# Side-chain substitutions in a nanobody directed at TTC28

A glutamate stands in a run of acidic residues near the C-terminal end of the target, the TTC28 protein of *Branchiostoma lanceolatum* (possibly a single domain of it). It belongs to a mostly helical site, against which a 114-residue nanobody was varied. All structures and binding effects described here, however believable, were computed and not measured.

Target sequence: MHRKQLHSPRTAIQYYEQHLALARQLMDRHEEGLAYNNLGLAHYEMGEYETALEWHQKHLKMSQESGDKTAQITAHQNIAASYGALGKLDLARSHYQSAMTIAMETGDKQEQEDIARSLGKLQ

Starting nanobody: QVQLVESGGGLVQAEGSLRLSCLVSGDISGTYTMGWYRQAPGKQREFVARIFSDGITSYADSVRGRFTISKDNSKKTLYLQMGSLQPEDTAVYYCRLNRFHIYWGQGTQVTVSS

Folding the sequences together gives this model.
């Protein structure tokens, strides 16, 4: 089934919650992680930063359990962006640094450059 | 809500070509990075190519000279032109956007048969 283009963050959340339920039913870890990421992003877009953090933390936990390094980097960066929007700059910096550590372990230089740029914007 | 939708994957013989597309919904004005990553079975996702909002590109060494990333701002579409495909290029290819946050598409399968 093709994903439909979604107009608003509230409508998108309803769709992603249905996606999550199906991913759990099918035990599809990749799709479950995508749903966590999308839910966090949708809540962030609505200014619901604490809720966005909860979803991104679920994504981080699952990616750590599965050993998915790219997902760990993604989750850490999205957690950091959410803390940044809350004005919690030390926590934001800590999560960007966690993402950097993992990116260095994997040798992904392009991800390291992206993370460094995000750290530089935290002024 | 920003959303990424990939297309263009499929089965192709070695030395063949494919063009992947990634349609971006939502506002992507300002500074951003878009790119392609790929994941072969049993491996971590690996970087393939990226393009900055100003058009600057970079590539993984394994695809340099064979793959070309480009974008069409008016269509909000990212492209990956893949040439001289080899079996080791077989993977799920993911579109990635970094604009305040990291967004991923669900991926499109590319299978290169010998």
């Amino acid at each position: 089934m093709h994903r439909k283009q979604l107009h608003s963050p509230r409508t998108a959340i309803q769709y992603y919650e249905q996606h999550l339920a199906l991913a759990r039913q099918l035990m599809d870890r990749h799709e479950e992680g995508l749903a966590y990421n999308n839910l966090g992003l949708a809540h962030y877009e609505m200014g619901e930063y604490e809720t966005a953090l909860e979803w991104h933390q679920k994504h981080l936990k699952m990616s750590q359990e599965s050993g998915d390094k790219t997902a760990q980097i993604t989750a850490h960066q999205n957690i950091a962006a959410s803390y940044g929007a809350l004005g919690k700059l030390d926590l934001a910096r800590s999560h960007y640094q966690s993402a950097m550590t993992i990116a260095m372990e994997t040798g992904d230089k392009q991800e390291q450059e992206d993370i460094a740029r995000s750290l530089g914007k935290l002024q | 809500q920003v959303q990424l939708v990939e297309s263009g994957g499929g089965l192709v013989q070695a030395e063949g070509s494919l063009r992947l597309s990634c349609l971006v919904s939502g506002d992507i004005s300002g500074t951003y990075t878009m790119g392609w990553y790929r994941q072969a079975p049993g491996k971590q996702r690996e970087f393939v190519a990226r393009i900055f909002s100003d058009g600057i590109t970079s590539y993984a060494d394994s695809v340099r000279g064979r793959f070309t990333i480009s974008k069409d701002n008016s269509k909000k579409t990212l492209y990956l032109q893949m040439g001289s495909l080899q079996p080791e290029d077989t993977a799920v290819y993911y579109c990635r956007l970094n604009r305040f946050h990291i967004y991923w598409g669900q991926g499109t399968q590319v299978t290169v048969s010998s």

Numbering runs sequentially along each chain and follows no antibody scheme. Substitutions always refer to the nanobody, and each round was built on and compared with the running best, initially the starting design.

## Round 1: T31V and R96L

With T31V and R96L, predicted affinity fell sharply. Thr31, in CDR1, had no stable contact with the target, whereas Arg96, in CDR3, formed salt bridges with the target's Glu111 and Asp114. Leucine cannot balance those charges, a plausible reason why the variant could not be placed reliably.

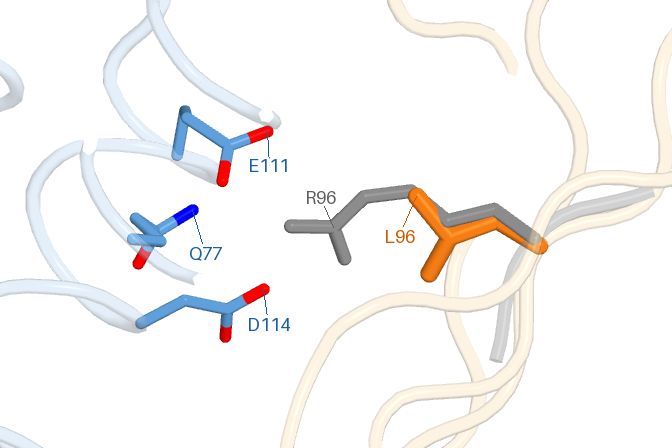
R96L near target Gln77, Glu111 and Asp114, with the variant laid onto the earlier pose (old side chain gray, new one orange, target residues blue). In every panel, a dashed line is a polar contact in that particular model; the text goes by what most predictions agree on, which may be fewer bonds.

## Round 2: R96Y and Y103T

R96Y with Y103T sent computed binding far down. Tyrosine removed the positive charge facing the acidic patch, while threonine shortened a CDR3 side chain that had rested on the target's Leu41. No dependable binding arrangement emerged, and either change could have contributed.

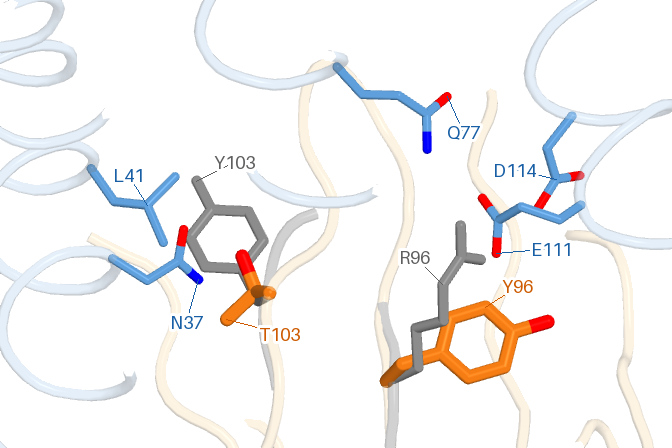
R96Y and Y103T overlaid on the earlier pose, with target Asn37, Leu41, Gln77, Glu111 and Asp114.

## Round 3: S58T and R96V

Predicted affinity dropped steeply after S58T and R96V, and the complex became uncertain. Ser58, in CDR2, had hydrogen-bonded to the target's Gln110. Threonine retains a hydroxyl, so suspicion fell mainly on valine, which is short and uncharged.

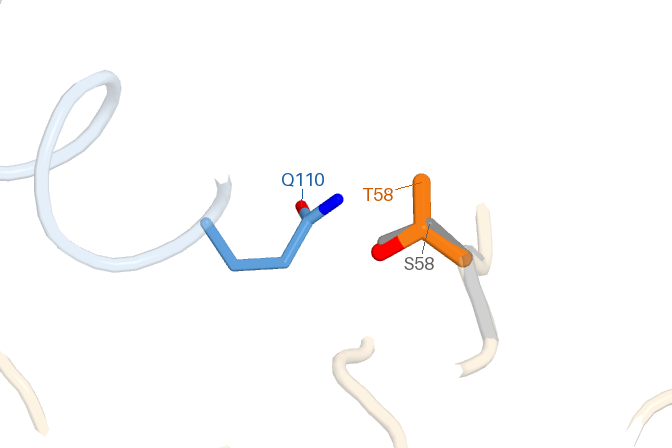
S58T beside target Gln110, superimposed on the earlier pose.

## Round 4: R96S and I102L

The pair R96S and I102L lowered computed binding greatly. In CDR3, Ile102 had packed against the target's Thr74 and Gln77, its backbone hydrogen-bonding to Asn37 and Asn78. The nanobody now bound differently, with Leu102 against the target's Glu45 and Ser96 just grazing it. Losing the arginine's salt bridges may have released the original pose.

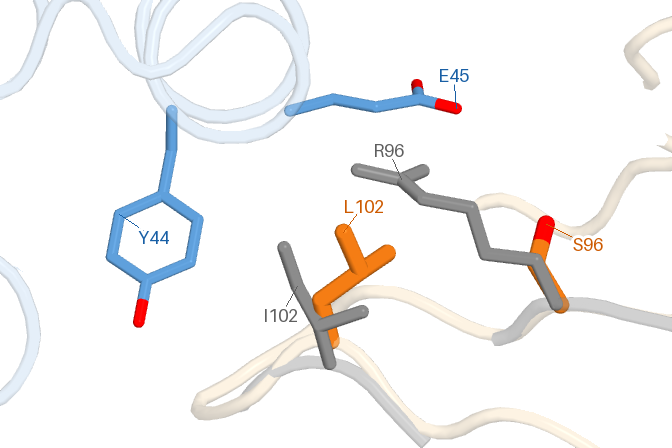
I102L and R96S near target Tyr44 and Glu45, with the old binder laid onto the new pose.

## Round 5: T31H and N98D

T31H and N98D brought a large fall in predicted affinity. No credible pose was found, although Thr31 had lacked steady contacts and Asn98, in CDR3, had only brushed the target's Asp114. An aspartate so close to that carboxylate may have been repelled, but the histidine's role remained unresolved.

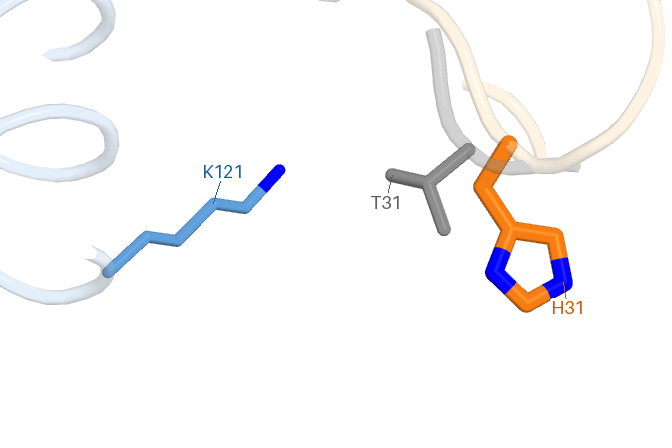
T31H and target Lys121, with the variant placed on the earlier pose.

## Round 6: R96Y and Y103A

Computed binding went down markedly with R96Y and Y103A. In a different pose, Tyr96 packed against and hydrogen-bonded to the target's Glu45, while Ala103 held no lasting contact. This apparently made poor compensation for the original salt bridges and the packing on the target's Leu41.

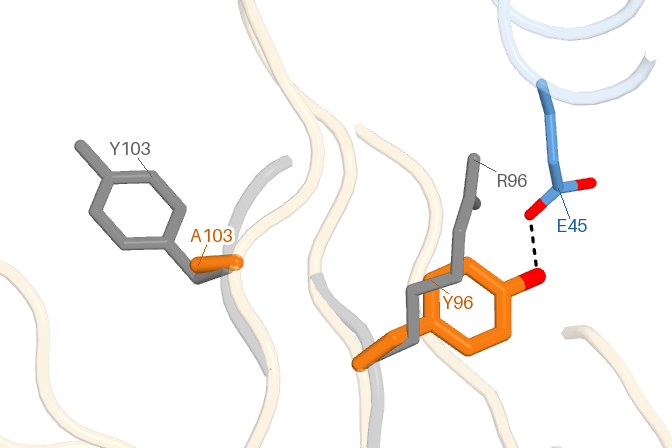
R96Y and Y103A with target Glu45, the old binder superimposed on the new pose.

## Round 7: T33I and R96S

After T33I and R96S, predicted affinity was much lower and the binding geometry was unresolved. Thr33, in CDR1, had lain at the edge of the target's Asp114. Together the substitutions took a hydroxyl and a positive charge away from that carboxylate, probably leaving it poorly matched.

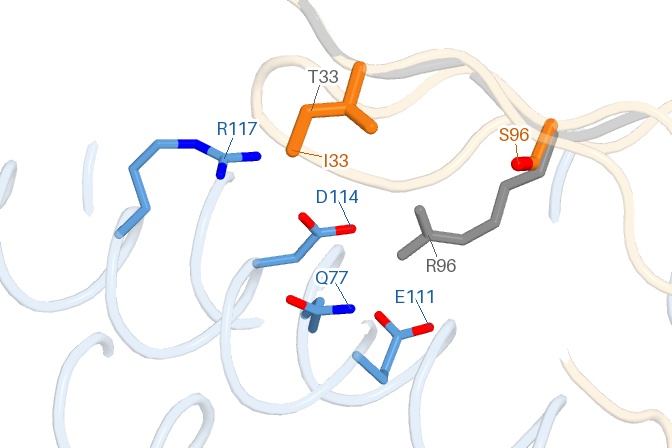
R96S and T33I on the earlier pose, near target Gln77, Glu111, Asp114 and Arg117.

## Round 8: T33P and H101S

Combining T33P with H101S drove computed binding far down. His101, in CDR3, had nestled among the target's Leu41, Tyr44, Asn78 and Ala81. In the shifted pose, Ser101 only skimmed target Thr70, Ala71 and Thr74, and Pro33 made no steady contact. The framework also lost its hydrogen bonds from Gln3 to the target's Leu6 backbone and from Tyr37 to Glu111, and its salt bridge from Arg45 to Asp68. Serine was probably too small to replace the ring, though proline may also have distorted CDR1.

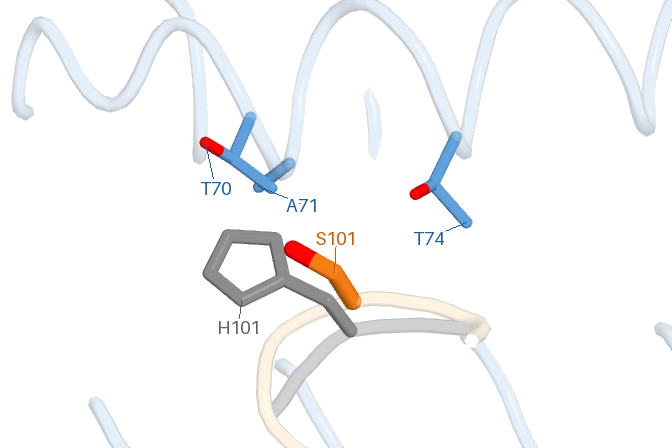
H101S near target Thr70, Ala71 and Thr74, with the old binder laid onto the new pose.

## Round 9: R96K and I102G

R96K and I102G caused predicted affinity to fall heavily. Lys96 kept the salt bridge to the target's Glu111 but not to Asp114. Gly102 preserved the backbone bonds to target Asn37 and Asn78 but lost the packing on Thr74 and Gln77. New contacts, including the nanobody's Phe100 against target Lys121, were accompanied by lost framework hydrogen bonds. Lysine may be unable to span the acids as arginine's broad guanidinium does, although the missing isoleucine could matter as much.

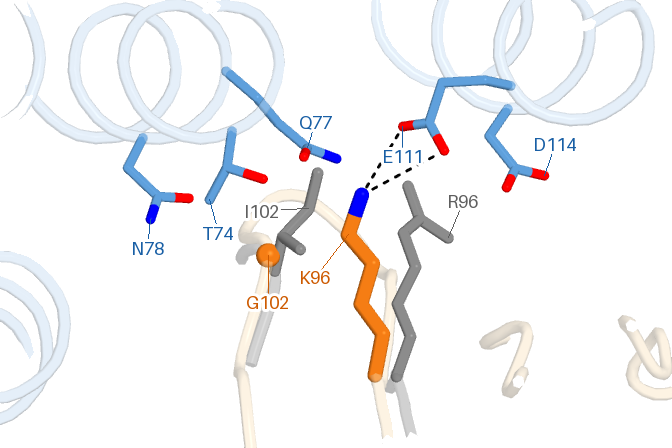
I102G and R96K with target Thr74, Gln77, Asn78, Glu111 and Asp114.

## Round 10: R96Y and F100Y

For R96Y with F100Y, computed binding again went down steeply, leaving no trustworthy pose. Phe100, in CDR3, had scarcely reached the target's Ala81, so the lost charge at position 96 seemed a likelier cause than the added hydroxyl at 100.

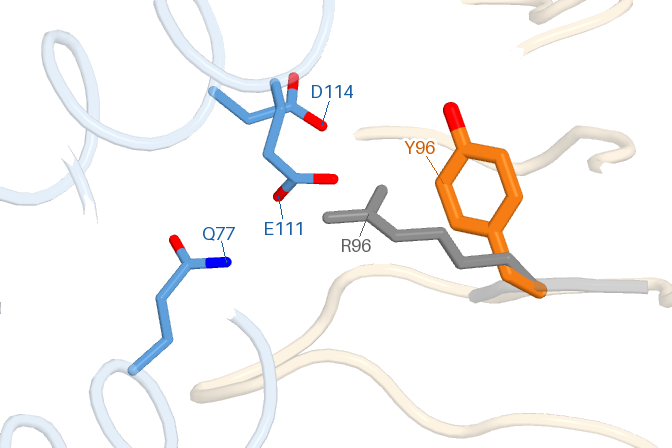
R96Y overlaid on the earlier pose, with target Gln77, Glu111 and Asp114.

## Round 11: F100W and I102E

A large drop in predicted affinity followed F100W and I102E, and the nanobody could not be positioned with confidence. Tryptophan enlarged a marginal side chain, while glutamate put a charge where isoleucine had packed on the target's Thr74 and Gln77. Crowding or the cost of burying a carboxylate could explain the loss.

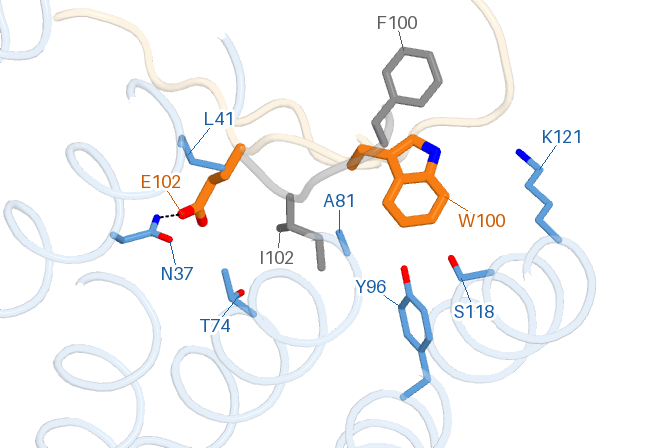
I102E and F100W with target Asn37, Leu41, Thr74, Ala81, Tyr96, Ser118 and Lys121.

## Round 12: R96H and I102V

R96H and I102V left computed binding far lower, without a convincing complex. Histidine is shorter than arginine and mostly neutral, making it an unlikely partner for the target's Glu111 and Asp114. Valine also offered less packing surface than isoleucine.

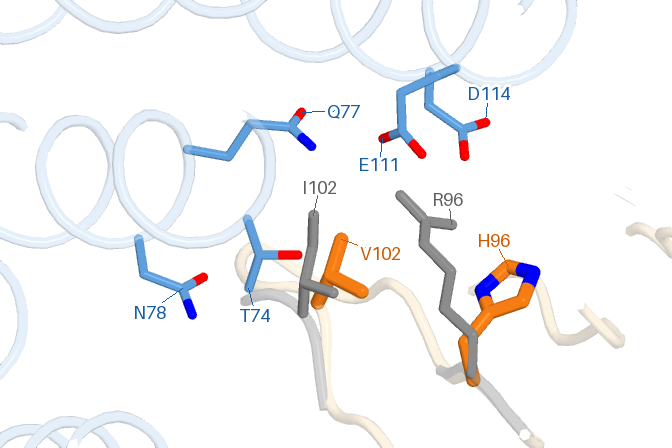
I102V and R96H placed on the earlier pose, with target Thr74, Gln77, Asn78, Glu111 and Asp114.

## Round 13: R50Y and R96K

Predicted affinity fell a long way with R50Y and R96K. Arg50, in CDR2, had packed against the target's Gln110, hydrogen-bonded to its side chain and backbone, and formed salt bridges with Glu113 and Asp114. The nanobody adopted another pose, in which Tyr50 lay against the target's Glu45 and Lys96 paired with its charge. Without these arginines, the acidic patch seemingly no longer held it.

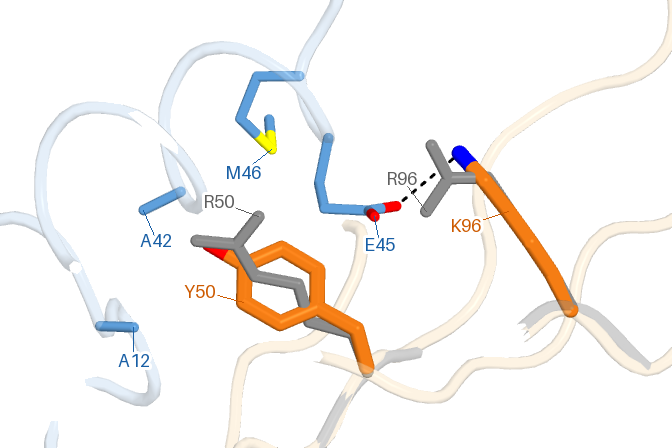
R50Y and R96K near target Ala12, Ala42, Glu45 and Met46, with the old binder laid onto the new pose.

## Round 14: R50Y and N98Y

With R50Y and N98Y, computed binding went down sharply. The pose changed, bringing Tyr50 against the target's Pro9 and Glu45, and Tyr98 against Leu41 and Tyr44. Arg96 was still present, which suggested that Arg50 mattered in its own right, although the bulkier residue at 98 could also have displaced the nanobody.

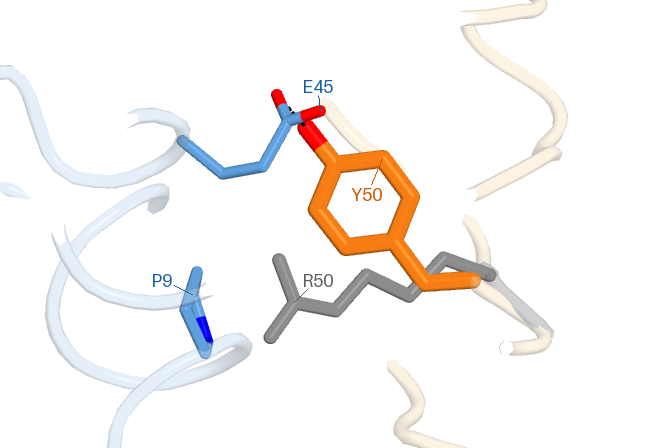
R50Y with target Pro9 and Glu45, the old binder superimposed on the new pose.

## Round 15: F52I and Y103F

F52I and Y103F raised predicted affinity, and the variant became the running best. Phe52, in CDR2, had only glanced against the target's Arg117, and Ile52 made no persistent contact. Phe103 kept an aromatic ring on the target's Leu41, while the nanobody's Arg50 lost its salt bridge to Asp114. These contacts did not explain the gain.

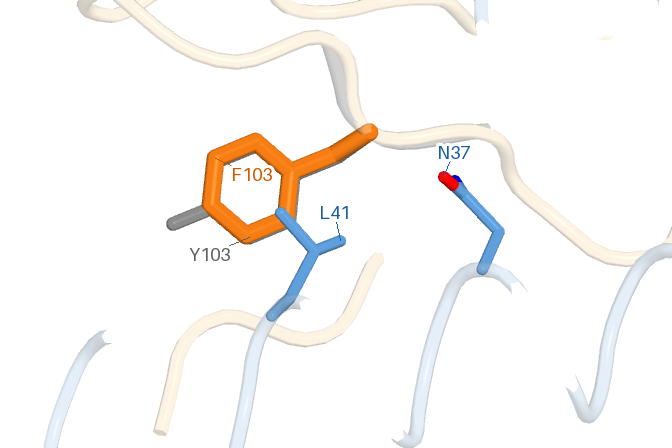
Y103F beside target Asn37 and Leu41.

## Round 16: T31V and F103Y

Computed binding went up with T31V and F103Y, and this variant took over as the running best. Thr31 had by then come to brush the target's Arg117, whereas Val31 had no steady partner. The restored Tyr103 packed on the target's Leu41 and hydrogen-bonded to Glu45. That bond may have helped, but the starting tyrosine had lacked it, so valine might have acted indirectly. Its acceptance here also pointed to R96L as the likelier problem in round 1.

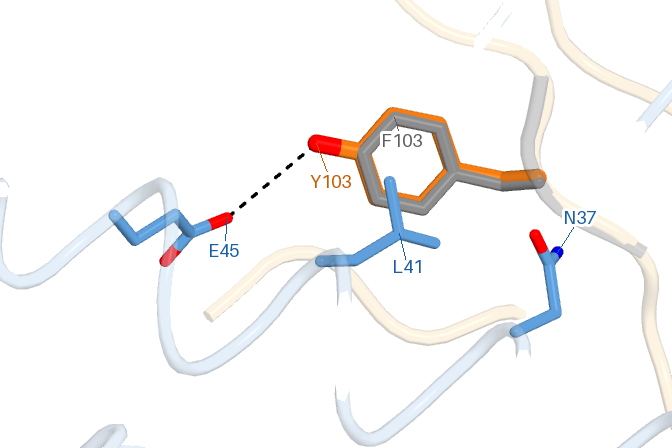
F103Y with target Asn37, Leu41 and Glu45.

## The resulting design and the needs of the site

Best design overall: QVQLVESGGGLVQAEGSLRLSCLVSGDISGVYTMGWYRQAPGKQREFVARIISDGITSYADSVRGRFTISKDNSKKTLYLQMGSLQPEDTAVYYCRLNRFHIYWGQGTQVTVSS

This design differed from the start only by T31V and F52I, yet its predicted affinity was far higher and its interface was confidently modelled. Neither new side chain touched the target steadily, so their joint effect was presumably indirect.

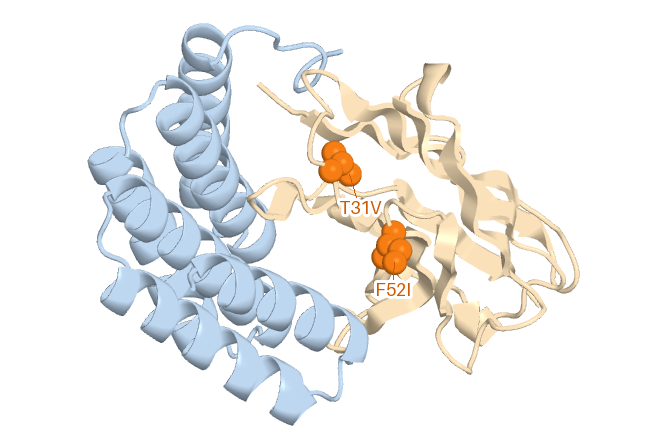
The final complex, with the target pale blue, the binder pale orange and side chains that differ from the start as orange spheres.

The predictions favored long, positively charged side chains at the target's acidic patch: the nanobody's Arg96 against Glu111 and Asp114, and Arg50 against Gln110 and Glu113. Its neutral, polar Thr33 and Asn98 added hydrogen bonds to Asp114.

On the neighbouring helices, they favored well-packed CDR3 side chains: His101 among target Leu41, Tyr44, Asn78 and Ala81, Ile102 against Thr74 and Gln77, and an aromatic ring at 103 on Leu41. The framework supported these contacts, with Arg45 paired to target Asp68 and Trp104 resting on Thr70.

Although every substitution was tested in a pair, the predictions argued against replacing either arginine, even with lysine at 96, shrinking positions 101 to 103, or introducing acids at 98 or 102. They left the most room for change at the peripheral positions 31 and 52, where branched hydrophobic residues were accepted.